# Nanobody variants against a bacterial DUF559 domain-containing protein

Target sequence: MHNHKHLEERRKELRKSLTPAEASLWKSLQRKQLKNRKFRRQHSINNFIVDFYCASEKLIVELDGAVHLDFAQQNYDYERTQILENLGFRIIRFENKLIFENLPEVLENIASHFKD

Starting nanobody, numbered sequentially rather than by an antibody scheme: EVQVVESGGGLVQPGGSLRLSCAASGFTLVSRGYSMAWYRQAPGNQHERVAIISSPGSTFYPDSVKGRFTISRDNAKNTGYLQMNSLKSEDTAVYYCARLRGLSASFFDADYWGQGTQVTVSS

Computed backbone of the complex, before any changes:
């Protein structure tokens, strides 16, 4: 990992902080609404902040914009993913606009990664 | 033994059409929780997802190709397709087929992808 703090700060900036898409997805995840799984938002794992996390499934869910990232940010995102997966977490990502355009498909995809 | 092979690229004039194929072996291209997508990359540019089809069959396209490109699949043949109509010079790129765990725009979320097939649109 190269300058993690700078790249994580830039990643947050490029992702926009808590967005309407994140708020909308949270309304469907909170209170164990998705197949009785508890999600947390903005949770810290190994000094990375993740958008949504289900501990019982070791599942991380993140929203990203349809933006063009430079190579440094793309490499950081790849390395971040490798670190988290080596720790036993599974990471899945969705474009922000899909939360508004097809939320049922997003929820079905999330649930398809649950054991059982 | 895991393999993704794209084919069907080539040289075509503006306004023309091409149909790309994506043959997968050693794994299931589209299964529960996974999606199949086409990405393109022109020299010096980042990968751009131009089509994605989810396990239940929902499709999504960026505005740059919406109405011109159509993604499809034949699950019995473990094969995906991209029909490209009304081609423009801006569509010139190497096209990659990939399998994704979610519905991300990022090529780096793919767990399998091929070597790509060149599409060149030139008069």
């Amino acid at each position: 990992m190269h300058n993690h703090k700078h790249l994580e700060e830039r990643r947050k900036e490029l992702r926009k902080s808590l967005t309407p898409a994140e708020a909308s997805l949270w309304k469907s995840l909170q209170r164990k609404q998705l197949k009785n799984r508890k999600f947390r938002r903005q949770h810290s794992i190994n000094n990375f902040i993740v958008d949504f996390y289900c501990a019982s499934e070791k599942l991380i869910v993140e929203l990203d914009g349809a933006v063009h990232l430079d190579f440094a940010q793309q490499n950081y995102d790849y390395e971040r993913t490798q670190i988290l997966e080596n720790l036993g977490f599974r990471i899945i990502r969705f474009e922000n606009k899909l939360i508004f355009e097809n939320l049922p498909e997003v929820l079905e995809n999330i649930a398809s990664h649950f054991k059982d | 033994e895991v393999q993704v092979v794209e084919s069907g690229g080539g040289l075509v004039q503006p306004g023309g059409s091409l149909r790309l194929s994506c043959a997968a072996s050693g794994f299931t291209l589209v299964s529960r929780g996974y999606s199949m997508a086409w990405y393109r990359q022109a020299p010096g540019n980042q990968h751009e997802r131009v089509a994605i089809i989810s396990s239940p069959g929902s499709t999504f396209y960026p505005d740059s190709v919406k109405g011109r490109f159509t993604i499809s699949r034949d699950n019995a043949k473990n094969t995906g397709y991209l029909q490209m109509n009304s081609l423009k010079s801006e569509d010139t790129a190497v096209y990659y087929c990939a399998r994704l765990r979610g519905l991300s725009a990022s090529f780096f979320d793919a767990d399998y992808w091929g070597q790509g097939t060149q599409v060149t649109v030139s008069s």

Nothing here is measured in an assay; all structures and effects on binding are predicted by a model.

## Trial 1: F to M at position 108

The binder's F108, in CDR3, rests against target Q74, and the change replaces its ring with a flexible chain. The M108 variant is predicted to keep its affinity. Methionine lies against target D77 and Y78 instead, apparently an even trade along the same helix. The starting design remains the template, meaning the best design so far, on which each trial is built.

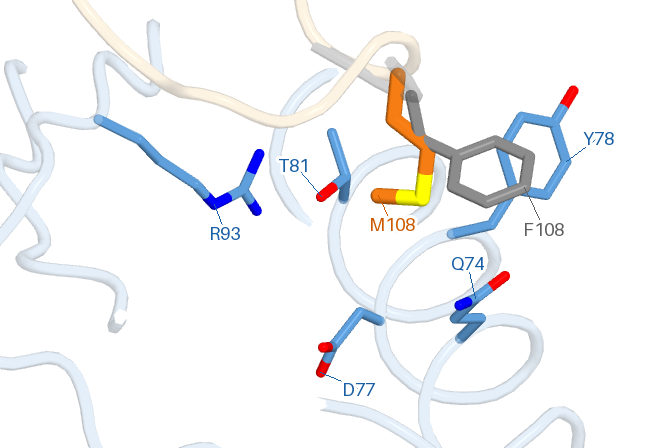
F to M at position 108, with the old side chain gray, the new one orange and target residues, including Q74, D77 and Y78, blue. Here and below, any dashes link polar atoms that lie close in one sampled model; only those that persist from model to model count as bonds in the text.

## Trial 2: F to H at position 60

In CDR2, F60 contacts target L98 and N102. With histidine there, modelled engagement of the target persists essentially unchanged, and the template keeps F60. Histidine only grazes target E105, which suggests that the original ring's contacts contribute little.

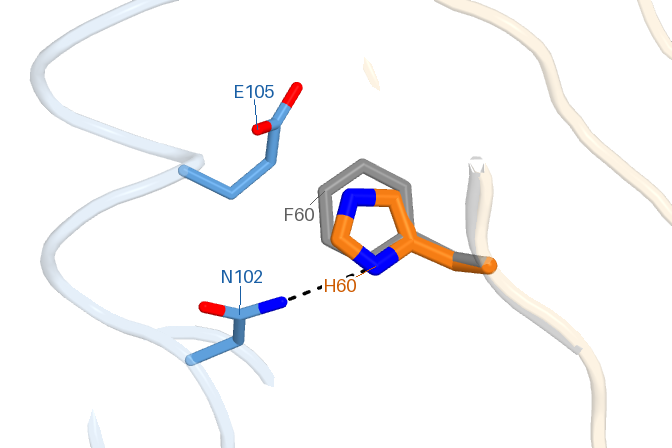
F to H at position 60 near target N102 and E105, with the old binder laid onto the new pose.

## Trial 3: S to I at position 104

S104, in CDR3, hydrogen bonds to target D64 and lies against target R93, pairing with it backbone to backbone. In terms of predicted binding, isoleucine is a step backward from the template. The variant has no reliable pose to inspect, but a branched hydrocarbon probably fits poorly between these charged neighbours. Serine stays.

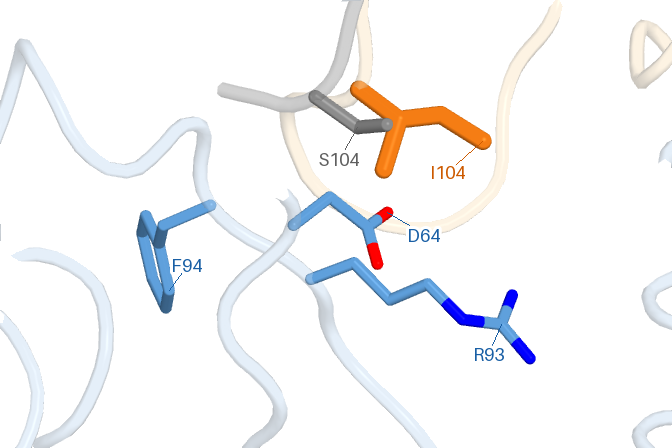
S to I at position 104, with target D64, R93 and F94.

## Trial 4: G to N at position 102

G102, also in CDR3, makes only glancing contact with target R93, F94 and N109. Versus the template, the asparagine variant is expected to bind worse, so it is dropped. The model cannot place it with confidence. Glycine may be needed because space is tight, or because the loop uses backbone angles that other residues disfavor.

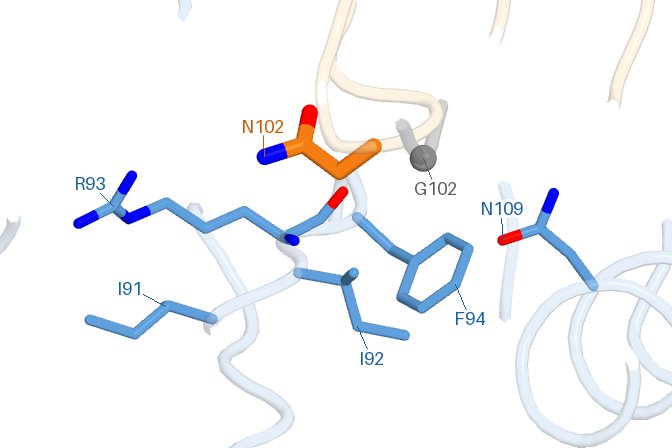
G to N at position 102, with target I91 through F94 and N109.

## Trial 5: P to I at position 56

The CDR2 residue P56 just brushes target E105 and E108. With isoleucine in place, computed binding is about the same as for the template. The new side chain does settle against E105, but covering a charged residue with hydrocarbon presumably earns little. Proline is retained.

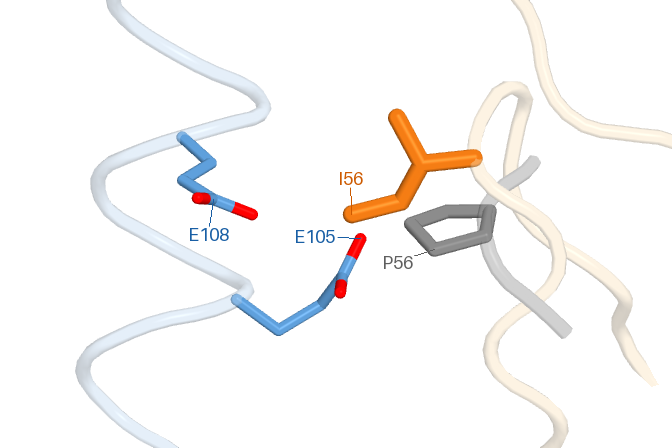
P to I at position 56, beside target E105 and E108.

## Trial 6: G to Y at position 102

This change puts an aromatic ring where the binder's G102 skims target R93, F94 and N109. The Y102 variant is predicted to lose affinity and is set aside. No dependable pose emerges, so it seems unlikely that glycine's sparse contacts mark a cavity that a ring could fill.

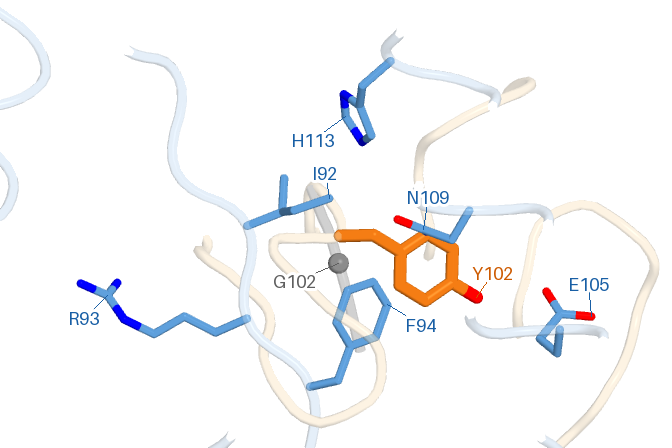
G to Y at position 102, laid onto the earlier design's pose near target R93, F94, N109 and H113.

## Trial 7: G to V at position 102

Valine brings a compact, nonpolar side chain to the same glycine site beside target R93, F94 and N109. Modelled engagement of the target wanes, and glycine stays. The placement is again uncertain. Branching at the beta carbon restricts the backbone, which could matter here as much as added volume.

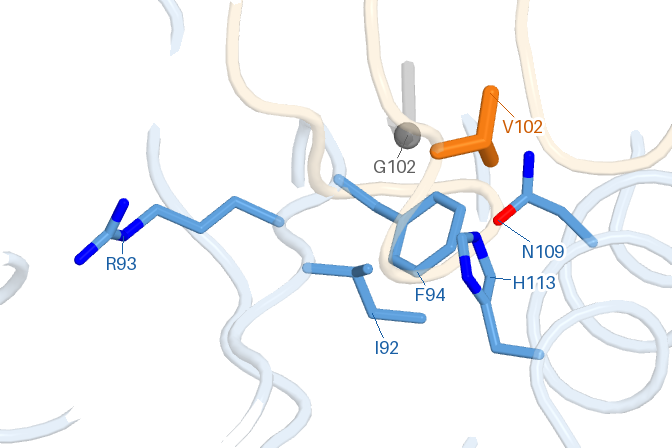
G to V at position 102, laid onto the earlier design's pose near target I92, R93, F94 and N109.

## Trial 8: G to T at position 102

Threonine resembles valine in shape but offers a hydroxyl where G102 lightly meets target R93, F94 and N109. For predicted binding, it is a step backward from the template, which is kept. There is no trustworthy pose. Since polar and nonpolar replacements both fare worse, geometry is a likelier cause than polarity.

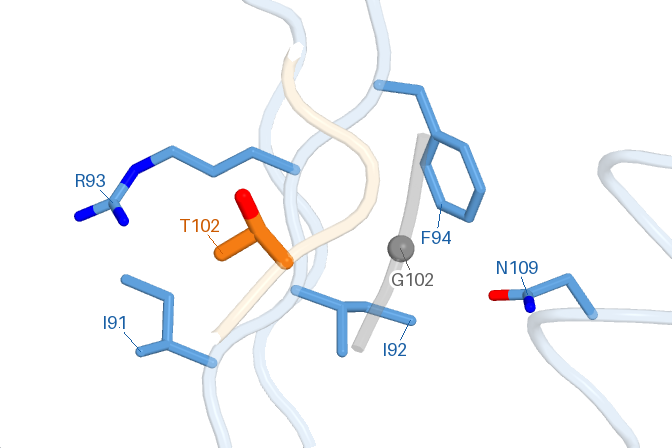
G to T at position 102, with target I91 through F94 and N109.

## Trial 9: L to Y at position 103

L103, in CDR3, pairs its backbone with target R93 and sets its side chain against target F94 and L98. Versus the template, the tyrosine variant is predicted to bind better, and it becomes the new template.

Y103 keeps the same partners, so an aromatic ring may simply cover this hydrophobic patch more fully. CDR1 also adjusts. The binder's R32 exchanges a hydrogen bond to the backbone of target S112 for a salt bridge with target E108, although it also nears the positive target K35. The backbone of binder G33 gains a hydrogen bond to target N109.

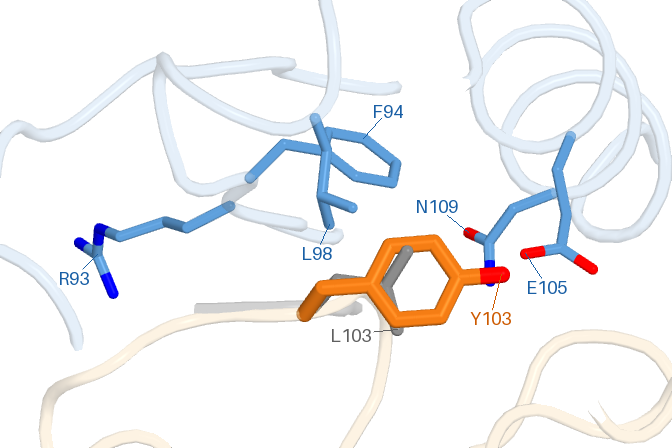
L to Y at position 103, with target R93, F94 and L98.

## Trial 10: Y to F at position 103

This change removes only the hydroxyl from Y103, which sits on target F94 and L98 and bonds to the R93 backbone. With phenylalanine in place, predicted binding is stronger than for the template, and F103 is carried forward.

The ring keeps both partners, while its backbone now pairs with target E95 as well as R93. The patch plausibly prefers a ring with no polar tip to bury. Other contacts shift too: binder F60 reaches target K97 and E101, binder S104 loses its hydrogen bonds to target D64 and R93, and binder G33 releases target N109.

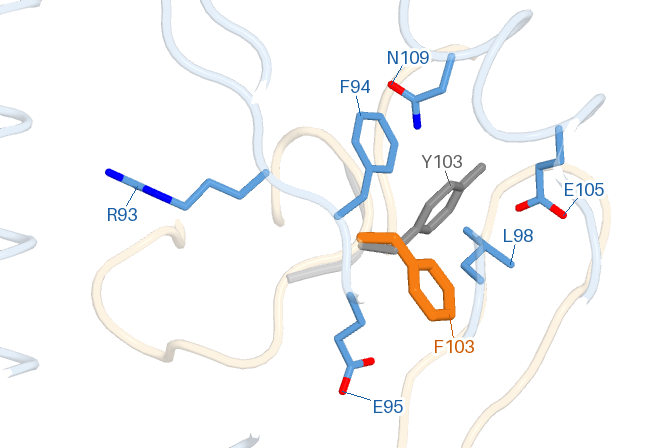
Y to F at position 103, with target R93, F94, E95 and L98.

## Trial 11: A to L at position 105

The small CDR3 residue A105 tucks against target V67 and E95. The leucine variant loses affinity in the prediction and is not kept. It adopts a different pose, in which L105 pairs with the backbone of target R93 and E95 and covers F94 and L98, the role F103 has in the template. Leucine probably overfills the alanine site and shifts the loop's register.

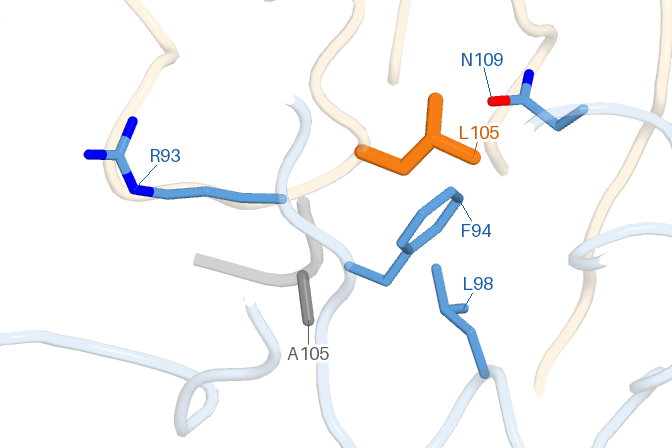
A to L at position 105 near target R93, F94 and L98, with the old binder laid onto the new pose.

## Trial 12: G to W at position 102

In the current template, G102 grazes target R93, F94, N109 and H113. With tryptophan there, computed engagement of the target wanes sharply, so glycine remains. The model finds no convincing pose. A heavy penalty for the largest side chain fits the idea that the loop passes very close to the target here.

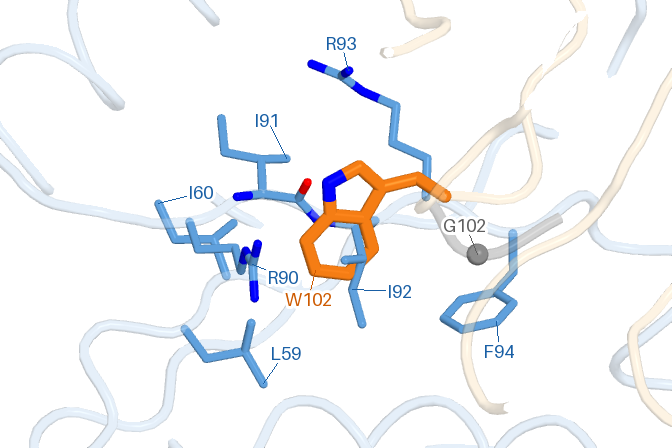
G to W at position 102, laid onto the earlier design's pose near target L59, I60 and R90 through F94.

## Trial 13: S to Y at position 104

The binder's S104 now simply leans on target R93. In terms of predicted binding, tyrosine is a large step backward from the template, and serine is kept. As with isoleucine, the pose is unresolved. Serine's hydrogen bonds are already absent in this template, so crowding is a better explanation for both results than a lost bond.

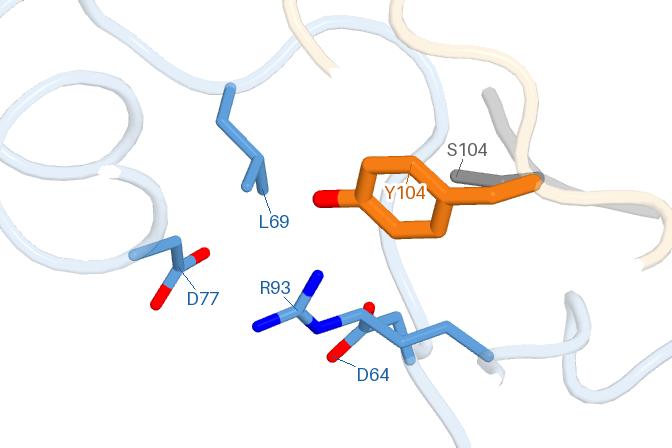
S to Y at position 104, with target D64, L69, D77 and R93.

## Trial 14: F to D at position 60

Here a negative charge replaces the CDR2 ring that lies across target K97, L98 and E101. Versus the template, the variant is expected to bind about equally well, and F60 stays. Aspartate forms a salt bridge with K97 but approaches the negative target E95, while binder F103 loses contact with target F94. These effects may cancel, or the position may matter little, as histidine also suggests.

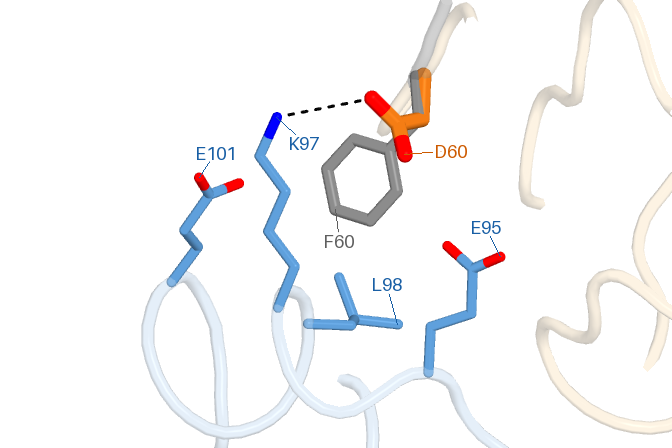
F to D at position 60, with target E95, K97, L98 and E101.

## Trial 15: A to S at position 105

This change adds a hydroxyl to A105, which contacts target V67 and E95. With serine in place, modelled binding is about the same as for the template, so alanine stays. Serine still touches E95 and hydrogen bonds to target D64, but no longer contacts V67. The new bond may only repay that loss and the cost of stripping water from the hydroxyl.

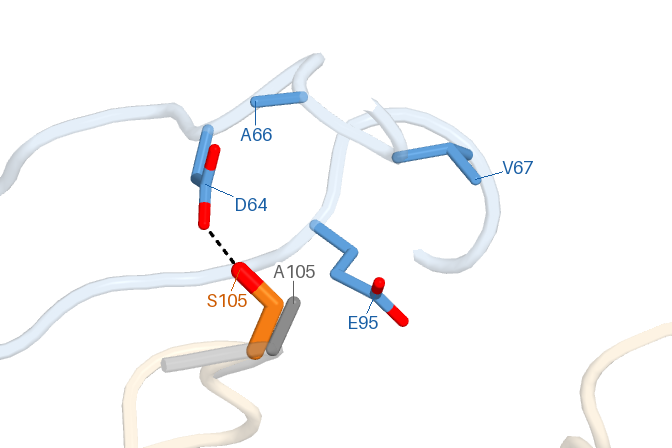
A to S at position 105, with target D64, A66, V67 and E95.

## Trial 16: S to Y at position 106

S106, in CDR3, has no consistent contact with the target. The Y106 variant is predicted to gain affinity and becomes the template.

Tyrosine lies against target Q74, D77 and R93 and hydrogen bonds to D77. It likely helps by spanning a gap that serine cannot, offering a broad ring and a polar tip suited to this charged surface. Nearby, binder S104 recovers its backbone pairing with R93, and binder F108 moves from Q74 onto D77 and R93.

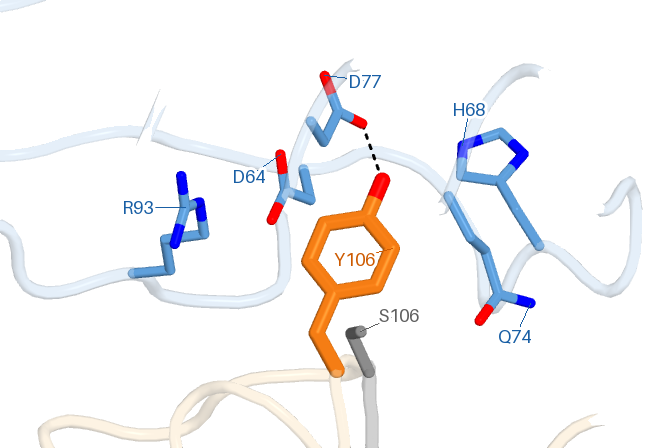
S to Y at position 106, with target Q74, D77 and R93.

## Trial 17: G to P at position 33

In CDR1, the backbone of G33 hydrogen bonds to target S112 and H113. Predicted engagement by the proline variant wanes, and the template keeps glycine. Proline still touches both residues, but its backbone bonds to target N109 instead. Binder R32 and Y34 also lose their contacts with S112 and H113, respectively. Proline's rigid ring and missing amide hydrogen probably disturb how the loop meets this helix.

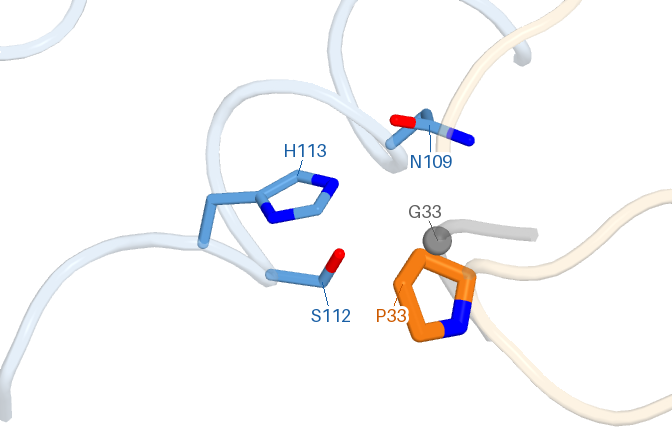
G to P at position 33, with target N109, S112 and H113.

## Trial 18: R to Y at position 101

R101, in CDR3, forms a salt bridge with target E85 and rests on target I92. In terms of computed binding, tyrosine is a step backward from the template, so arginine stays. The ring contacts target R90, I92 and H113, but that apparently cannot make up for the charge pair. The salt bridge from binder R32 to target E108 also disappears, as does the contact of binder Y34 with H113.

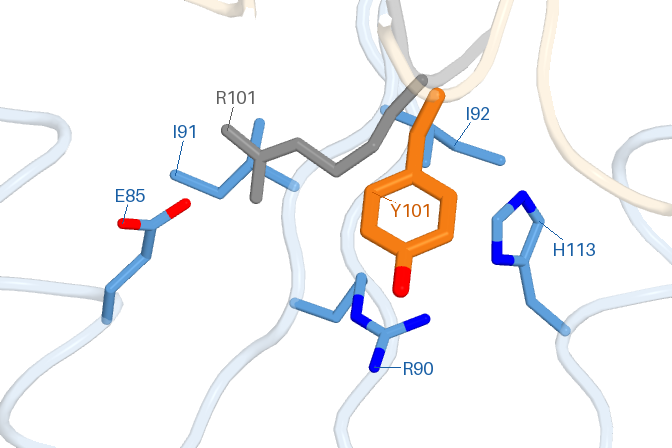
R to Y at position 101, with target E85, R90, I92 and H113.

## The best design and what the target favors

The best design comes from trial 16 and is predicted to bind far better than the start. It carries two net changes, L to F at position 103 and S to Y at position 106.

Final sequence: EVQVVESGGGLVQPGGSLRLSCAASGFTLVSRGYSMAWYRQAPGNQHERVAIISSPGSTFYPDSVKGRFTISRDNAKNTGYLQMNSLKSEDTAVYYCARLRGFSAYFFDADYWGQGTQVTVSS

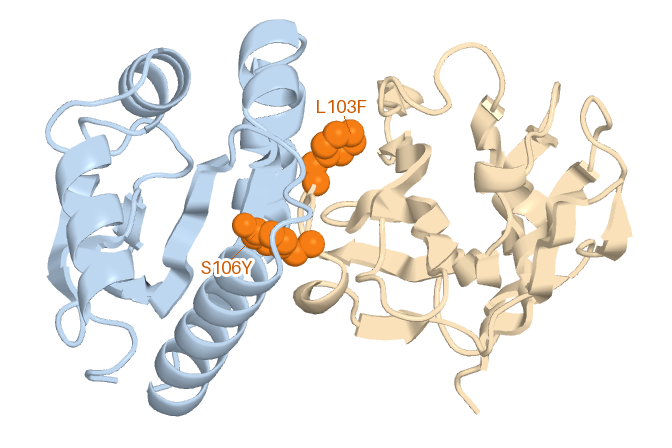
The whole final complex, with the target pale blue, the binder pale orange and the changed side chains, F103 and Y106, as orange spheres.

The predictions favor a CDR3 whose backbone, at positions 103 and 104, pairs with the target strand at R93 and E95. Position 103 does best with a nonpolar aromatic ring over target F94 and L98, with phenylalanine ahead of tyrosine and tyrosine ahead of leucine. Position 106 benefits from a tyrosine that reaches target Q74 and R93 and bonds to D77.

Charge pairs surround this core in the model. Binder R101 meets target E85 and is preferred over tyrosine. Binder R32, R49 and D109 pair with target E108, E95 and R93, respectively, though no trial changes them.

The predictions also favor small residues around the aromatic ones: glycine at binder position 102, serine at 104, and alanine or serine at 105. Positions 56, 60 and 108 tolerate the changes tried without improving. For predicted affinity, the things to avoid are added bulk at 102, 104 or 105, proline in place of G33, and giving up the arginine at 101.